The target was futalosine hydrolase from Desulfonatronum.

Target sequence: MTNITGPDSDHPSTLVVVTATVMEMRAVFAHWDGEIPEELGWVERRESWGSLVLLVCGVGPVNAGISLGHLLGGLPGPVGVLNLGVAGAFCLETLPLGKAVLVDEEIWPEYGLLTASGIDPKGIGLSLGKAEEYPVWDRLKLEPEVDAENMKLDVAGLSKVSSLTVSGVSGTAERAEELRTRYAADVENMEGFALAWACRRFKAPFVQVRTISNLVGSRDAKHWDLPGAKRRLAEITRVIFQRIDMECRQ

Starting minibinder sequence: SFQDALQRALDEVDRRVAELDAAGRPRTAEAVQEIIRRAVRRYLGGQDDPDFLAFMLFQMLDDLVVR

Co-folded model of the target and the binder:
Amino acid sequence: MTNITGPDSDHPSTLVVVTATVMEMRAVFAHWDGEIPEELGWVERRESWGSLVLLVCGVGPVNAGISLGHLLGGLPGPVGVLNLGVAGAFCLETLPLGKAVLVDEEIWPEYGLLTASGIDPKGIGLSLGKAEEYPVWDRLKLEPEVDAENMKLDVAGLSKVSSLTVSGVSGTAERAEELRTRYAADVENMEGFALAWACRRFKAPFVQVRTISNLVGSRDAKHWDLPGAKRRLAEITRVIFQRIDMECRQ
Amino acid sequence: SFQDALQRALDEVDRRVAELDAAGRPRTAEAVQEIIRRAVRRYLGGQDDPDFLAFMLFQMLDDLVVR
């Protein structure tokens, strides 16, 4: 039986906060005096506990993987990563607009062999790589509560969800229903799998929190509330950081 | 409210696309996107990053484009 003891537990000295867009970063840090990075850029600020790095990784899994992978390759360790953003829900009855959720699984439904019956993630016989002795095909199981504790982030009370990462946003109700029924996923985003995979490859703890901005595939205005989702993202971020001293100097 | 403003933007897009049709003008991607961009500026402007809102609507309303 392995035991975890005492004050010599490792935790990151650098926290990377990543959003896909400047809009989301600005919402999270609306009352913050520090510099906000431009798109595809990052800024670093020293804190009493270590470094805070703000990264705007860009929309989509290609941008997200490149931006975070490049940053992680250049930062001295140890590094932990918190992804914050909005997401679409597949069911507003269970995940109402503005709800904050903690992602514990990422699914990449676009990887594999495209067949008449859909994508077979194992159909080309080439996995993305391995995580902990297992090949990774189209899914990553995450341990966000363990990773959050390691990073001194407070995610208690957040509902856990499974998330799809897509390059092609689901713009029709038919596509949304197809994804919902095939994968039984709860939310859709455009970055999470790439960010999670980068963290897995670099052995960095990773936490992803999203607030619900819309019903996936809906054209009904009542199923959209981007300002509400941004306000809730800012609110929940303050709770997430309540164990961390984040003072602005300069 | 944001939802009321969004509905008005969507209604404006429908009206302008109908005007394209009535004028015999094609629903190219460029024409539809400009209609969307103008509707967002008119009804969803301010500090909520109207370019990002227009981007979201381009994808959701792409079926208006005739290719």

All structures and binding effects described here were computed rather than measured, so even the plausible ones remain predictions.

The binder mutation F2→Y was a predicted loss for binding relative to the starting design. F2, in the binder's first helix, had rested against target D225 and P227, as an aromatic ring often does against proline. Tyrosine added only a hydroxyl, yet the variant could not be placed reliably on the target. There may have been no room or partner for a polar tip. The starting design remained the template, the best design so far and the one to which new mutations were added.

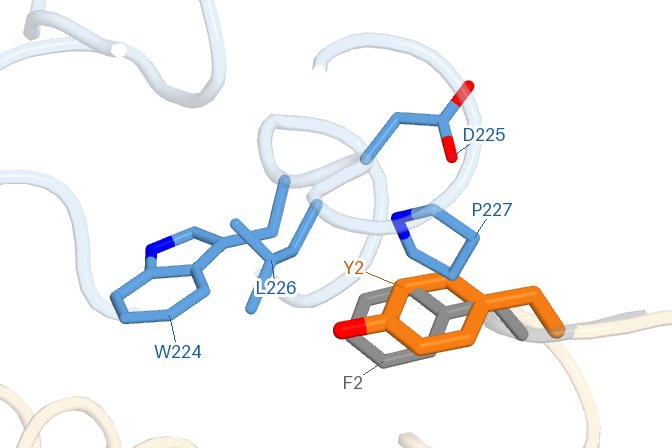
F2→Y is shown beside target D225 and P227, with the old side chain gray, the new one orange and target residues blue. Each close-up shows one of several predicted models, with close polar atoms joined by dashes; the discussion ignores those that don't recur across predictions.

Once F52→Y/F58→Y/D62→T was introduced, the predicted interaction with the target strengthened. In the binder's third helix, Y52 kept the phenylalanine's contacts with target M23 and L226 but let go of T21, while position 58 made no consistent contact before or after. In the loop following that helix, T62 donated a hydrogen bond to the backbone of target G171, where D62 had held nothing. That bond was an attractive explanation, but the three mutations came together and none could be credited alone. All three entered the template.

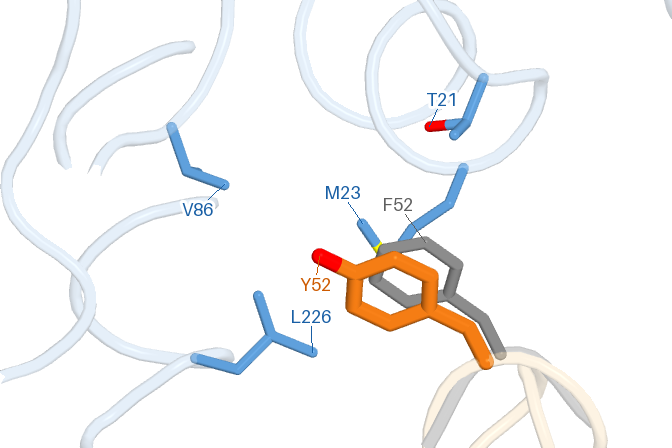
F52→Y is shown with target T21, M23, V86 and L226.

The predicted outcome of Q59→F for engagement of the target was a large improvement. In the template, this third-helix glutamine had touched only target W224. Phenylalanine kept that neighbor and added R219 and D220, probably because a broad, flat ring could cover both the tryptophan and the nonpolar stretches of the adjoining loop.

The whole binder also shifted. Its L10 reached target R219, and its D51 settled against target T21 and hydrogen-bonded to the backbone of V22. In exchange, binder D48 lost a salt bridge to target K230, binder D49 left target M23, and binder M60 stopped leaning on target R219. The benefit may therefore have come from the new seating as well as the ring itself. F59 was carried forward.

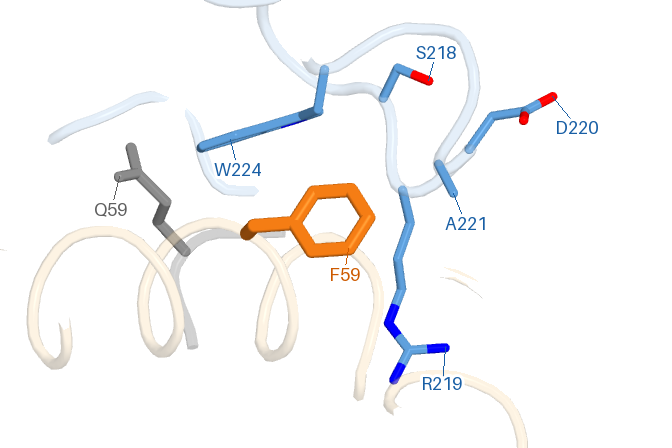
Q59→F is shown with target R219, D220 and W224, the old binder laid onto the new pose.

For Y58→F, the computed call was binding greatly weakened relative to the template. In the shifted pose, binder Y58 had come to lie against target V169 and W224, and removing its hydroxyl left no dependable model of the complex. Phenylalanine had been there in the starting design, so the hydroxyl seemed to matter in this newer arrangement. Y58 had no identified hydrogen bond to the target, however, and its contacts did not explain so large an effect. The tyrosine stayed.

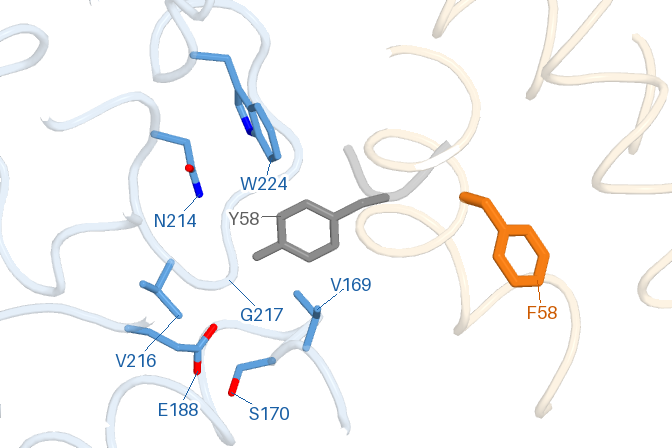
Y58→F is shown among target V169, S170, E188, N214 and W224.

Y52→L was evaluated, and the predicted verdict was a large loss. The binder's tyrosine had spanned target M23 and L226, and with leucine the binder's position became uncertain. Leucine would normally suit such greasy neighbors, but it is shorter and lacks a flat face. Since both phenylalanine and tyrosine had made these contacts, I inferred that the site favored an aromatic ring. Y52 was retained.

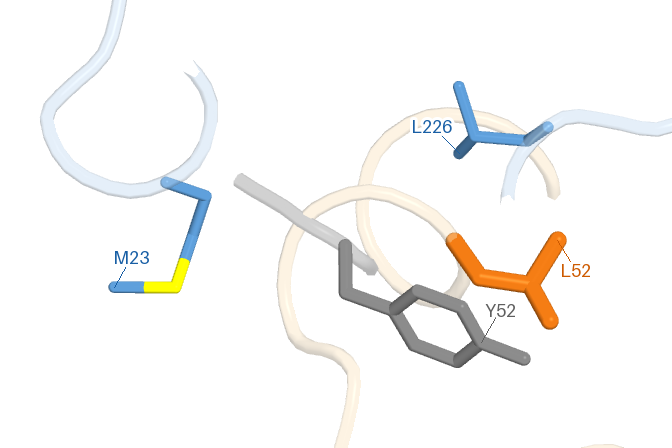
Y52→L is shown next to target M23 and L226.

The F2→Y/L6→Y/D63→T variant's modelled affinity appeared far lower than the template's. Binder F2 had lain against target D225 and P227, and binder L6, one helical turn along, against target A221. Binder D63, which began the run in a salt bridge with target R219, by now touched target T172, shared a backbone-to-backbone hydrogen bond with G171 and bonded to the backbone of A173. The variant gave no trustworthy bound structure. F2→Y had already been unfavorable alone, but any further cost of a bulkier residue at 6 or a branched one at 63 could not be separated out. None was kept.

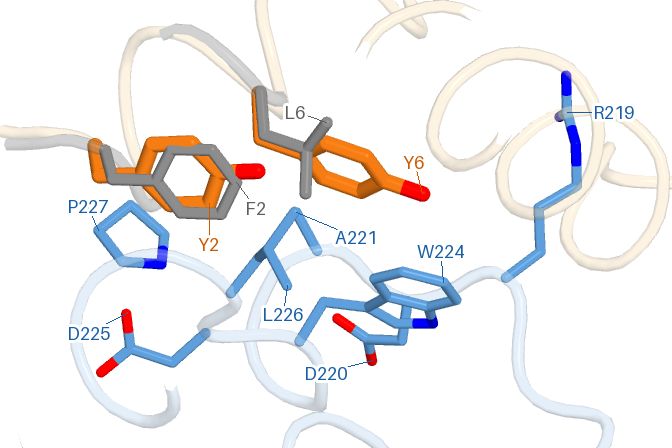
F2→Y and L6→Y are shown near target A221, D225 and P227, the variant laid onto the earlier design's pose.

D63→N was a predicted gain for binding. The binder's asparagine preserved the aspartate's contacts with target G171, T172 and A173 and added a hydrogen bond to the backbone of G217. The two side chains are nearly the same shape, but an amide can donate hydrogen bonds as well as accept them, which plausibly let it bridge two target loops. Elsewhere, binder F55 traded target M23 and V86 for S213, and binder T62 lost touch with target S218. N63 joined the template.

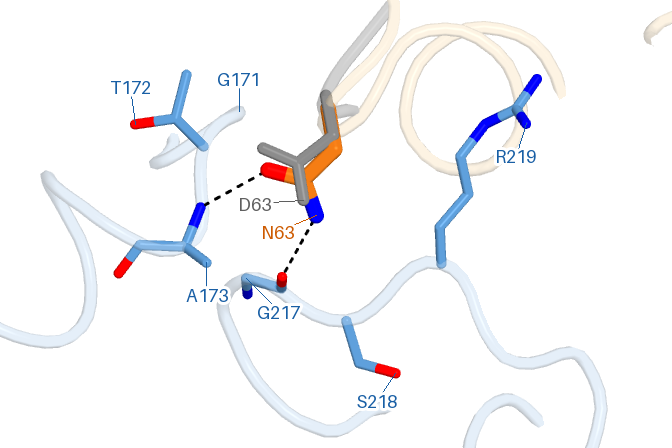
D63→N is shown with target G171, T172, A173 and G217.

With Y58→I in place, the modelled interaction weakened sharply. Isoleucine still met target V169 but no longer reached W224. Binder F55 also lost target S213, and new contacts from binder T62 to target S218 and R219 evidently did not compensate. The missing tryptophan contact probably contributed, although the earlier phenylalanine result showed that a ring alone was not enough at position 58. The template was unchanged.

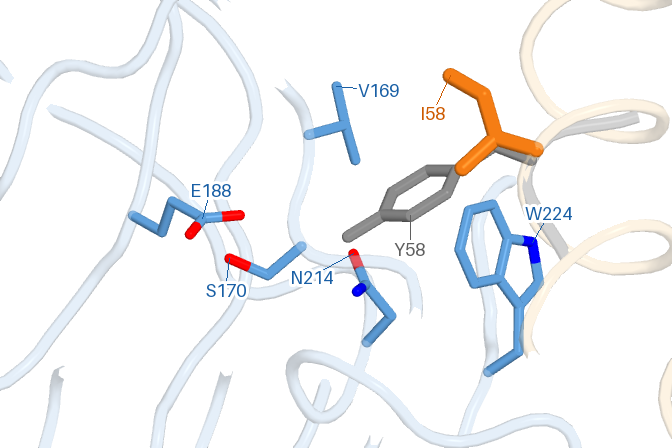
Y58→I is shown with target V169, E188, N214 and W224.

For engagement of the target, the computed outcome of M60→L was a large loss. Binder M60, at the end of the third helix, had held target R219 only through a hydrogen bond from its own backbone, which leucine could in principle also make. Even so, no convincing complex emerged. The contacts did not account for this, though a branched side chain may have fitted less well than flexible methionine within the binder. M60 stayed.

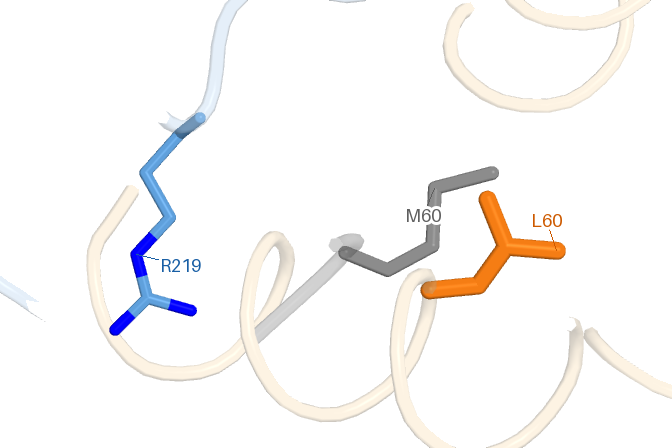
M60→L is shown beside target R219.

The call on F55→Y/Y58→I/N63→S was that predicted binding fell far below the template's. Binder F55 had sat in the third helix against target S213, N214, W224 and L226, with Y58 on the same tryptophan and N63 tied to the target's backbone. With all three replaced, the binder found no well-defined position. Y58→I had been very costly alone and could have sufficed, so the variant said little about a hydroxyl at 55 or a shorter side chain at 63. It was set aside.

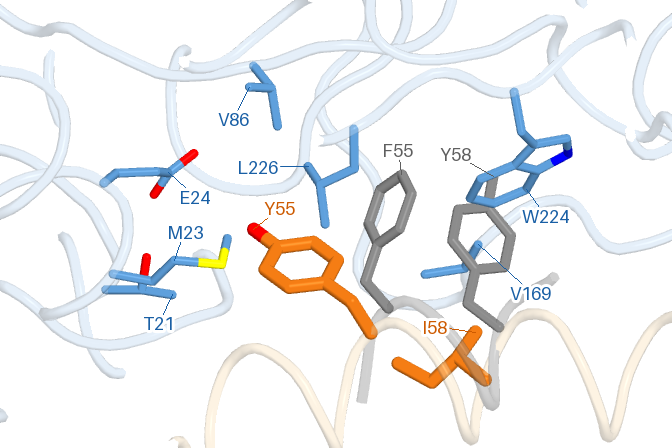
F55→Y and Y58→I are shown with target M23, V86, V169, W224 and L226.

D51→E was assessed, and the predicted verdict was neutral. Binder D51, in the third helix, had touched target T21 and M23 and hydrogen-bonded to the backbone of V22 and M23 at the start of a target helix, where free amide groups typically welcome a carboxylate. Glutamate kept both bonds and lay against T21 and V22, while binder Y52 regained a contact with target M23. The longer side chain also brought its charge close to target E39, which may have offset any benefit. The template kept D51.

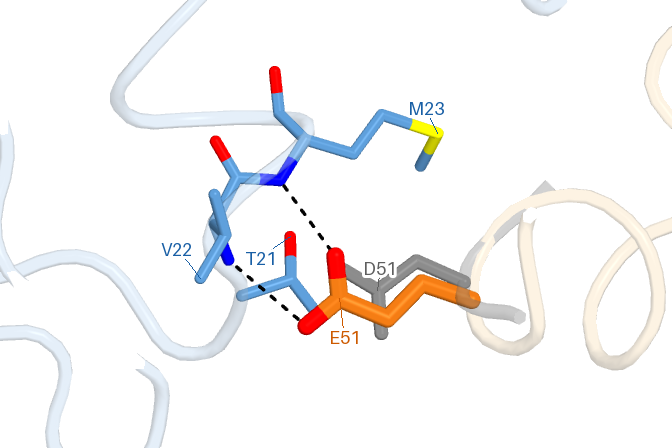
D51→E is shown against target T21, V22 and M23.

Compared with the template, F55→Y/Y58→F/N63→D seemed to have far lower predicted affinity. The mutations altered the two binder rings flanking target W224 and removed the amide that had bonded to target G217, and the resulting complex was too uncertain to read. Phenylalanine at 58 and aspartate at 63 had each fared worse than the template's residue in single comparisons, so again the loss could not be pinned on Y55. None of the three was adopted.

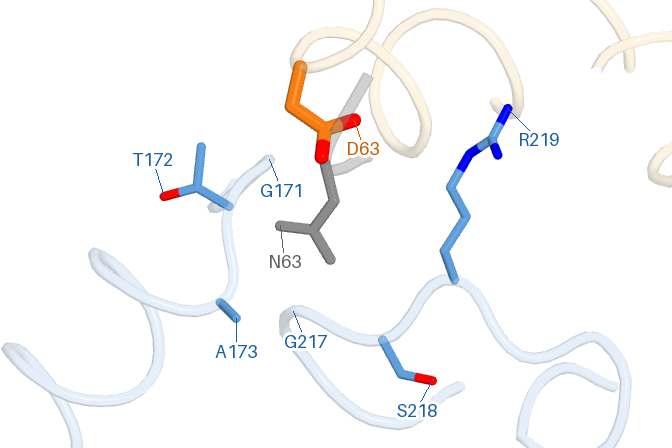
N63→D is shown near target G171, T172, A173 and G217, the variant laid onto the earlier design's pose.

F55→W was predicted to be about neutral for binding. The binder's tryptophan maintained contact with target S213, W224 and L226 and gave up N214. The site apparently had room for a larger aromatic group, but the extra surface found no new partner. F55 remained in the template.

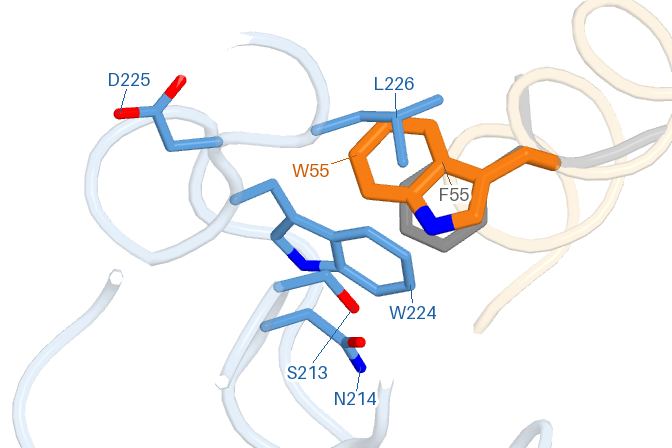
F55→W is shown among target S213, N214, W224 and L226.

Once D51→Y was made, the computed interaction became much weaker. It removed the binder carboxylate that had bonded to the backbone of target V22 and M23, and the binder could no longer be positioned with any certainty. Given that glutamate had been tolerated, the likely requirement was an acidic group capping this helix end, a job for which a bulky, neutral phenol is poorly suited. D51 was retained.

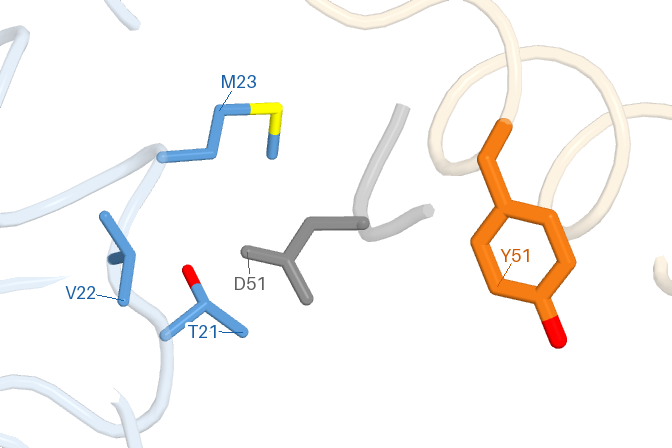
D51→Y is shown near target T21, V22 and M23, the variant laid onto the earlier design's pose.

The modelled outcome of L61→Q was a large loss of engagement. Binder L61, at the end of the third helix, had only grazed target G171, and glutamine made no lasting contact, although a salt bridge appeared between binder D49 and target R26. These small changes did not explain the result. The leucine may have helped hold the binder's own structure together, a role a polar residue would fill badly. It stayed in the template.

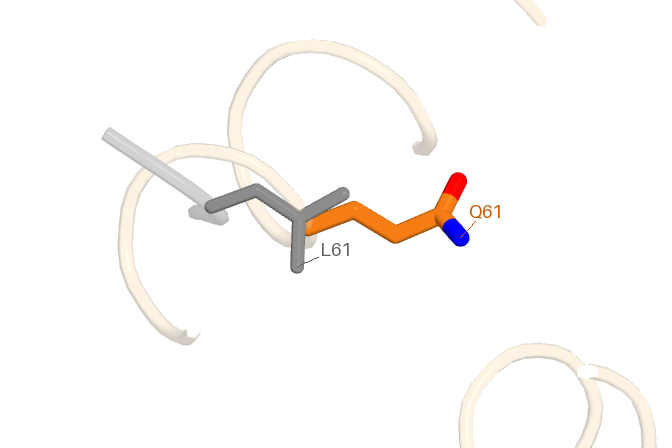
L61→Q is shown, with no target residue close enough to be drawn.

For Y58→A, the computed call was binding weakened relative to the template. Alanine lost target V169 and only brushed W224, while binder T62 picked up target S218. Losing the ring's contact surface was a reasonable explanation, yet the penalty was smaller than with phenylalanine or isoleucine, so size and hydrophobicity could not account for the series. Tyrosine's particular combination of ring and hydroxyl seemed to be preferred, and it was kept.

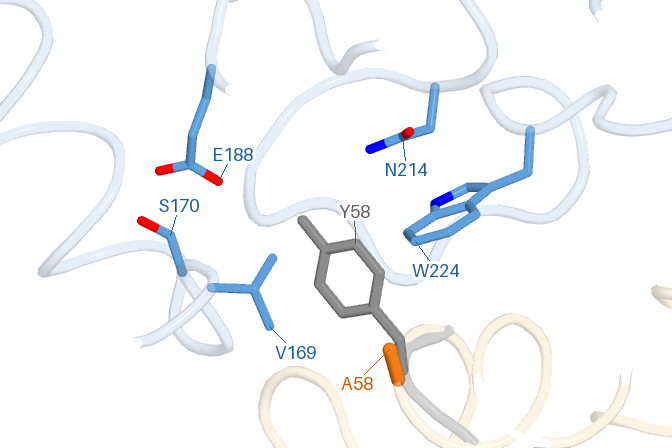
Y58→A is shown with target V169, E188, N214 and W224.

The best design overall was the template reached with D63→N. It carried F52→Y/F58→Y/Q59→F/D62→T/D63→N, had a confidently modelled interface and was predicted to bind far better than the starting design.

Final minibinder sequence: SFQDALQRALDEVDRRVAELDAAGRPRTAEAVQEIIRRAVRRYLGGQDDPDYLAFMLYFMLTNLVVR

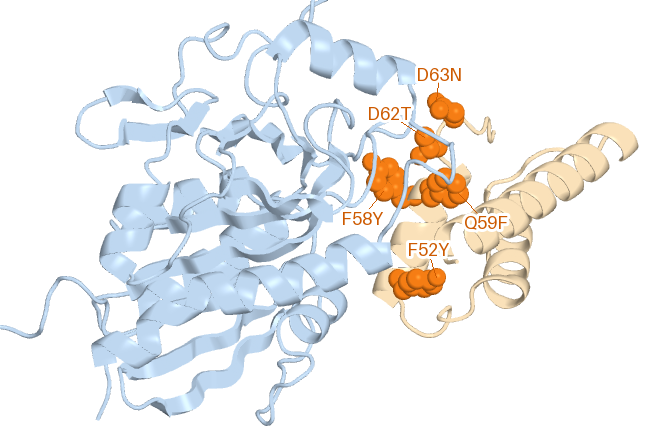
The whole final complex is shown with the target pale blue, the binder pale orange and the side chains that differ from the start as orange spheres.

Taken together, the predictions favored an aromatic face on the binder's third helix, gathered around target W224 and L226. That meant tyrosine rather than leucine at 52, phenylalanine or tryptophan at 55, tyrosine specifically at 58, and phenylalanine at 59, reaching to target R219 and D220. On either side they favored polar groups matched to the target's backbone: aspartate or glutamate at 51 for V22 and M23, and asparagine at 63 for A173 and G217. Binder T62 lay against target G171 and G217, though its contribution was never isolated.

The first helix completed the interface, with binder F2 against target P227, Q3 bonded to the backbone of target K222 and W224, L6 and Q7 against target A221, and L10 and an acidic D14 meeting target R219. The predictions argued against tyrosine at 2 or 51, against replacing Y58 with a nonpolar residue, and against treating M60 and L61 as free positions, since leucine at 60 and glutamine at 61 were both very costly even though the original side chains hardly met the target.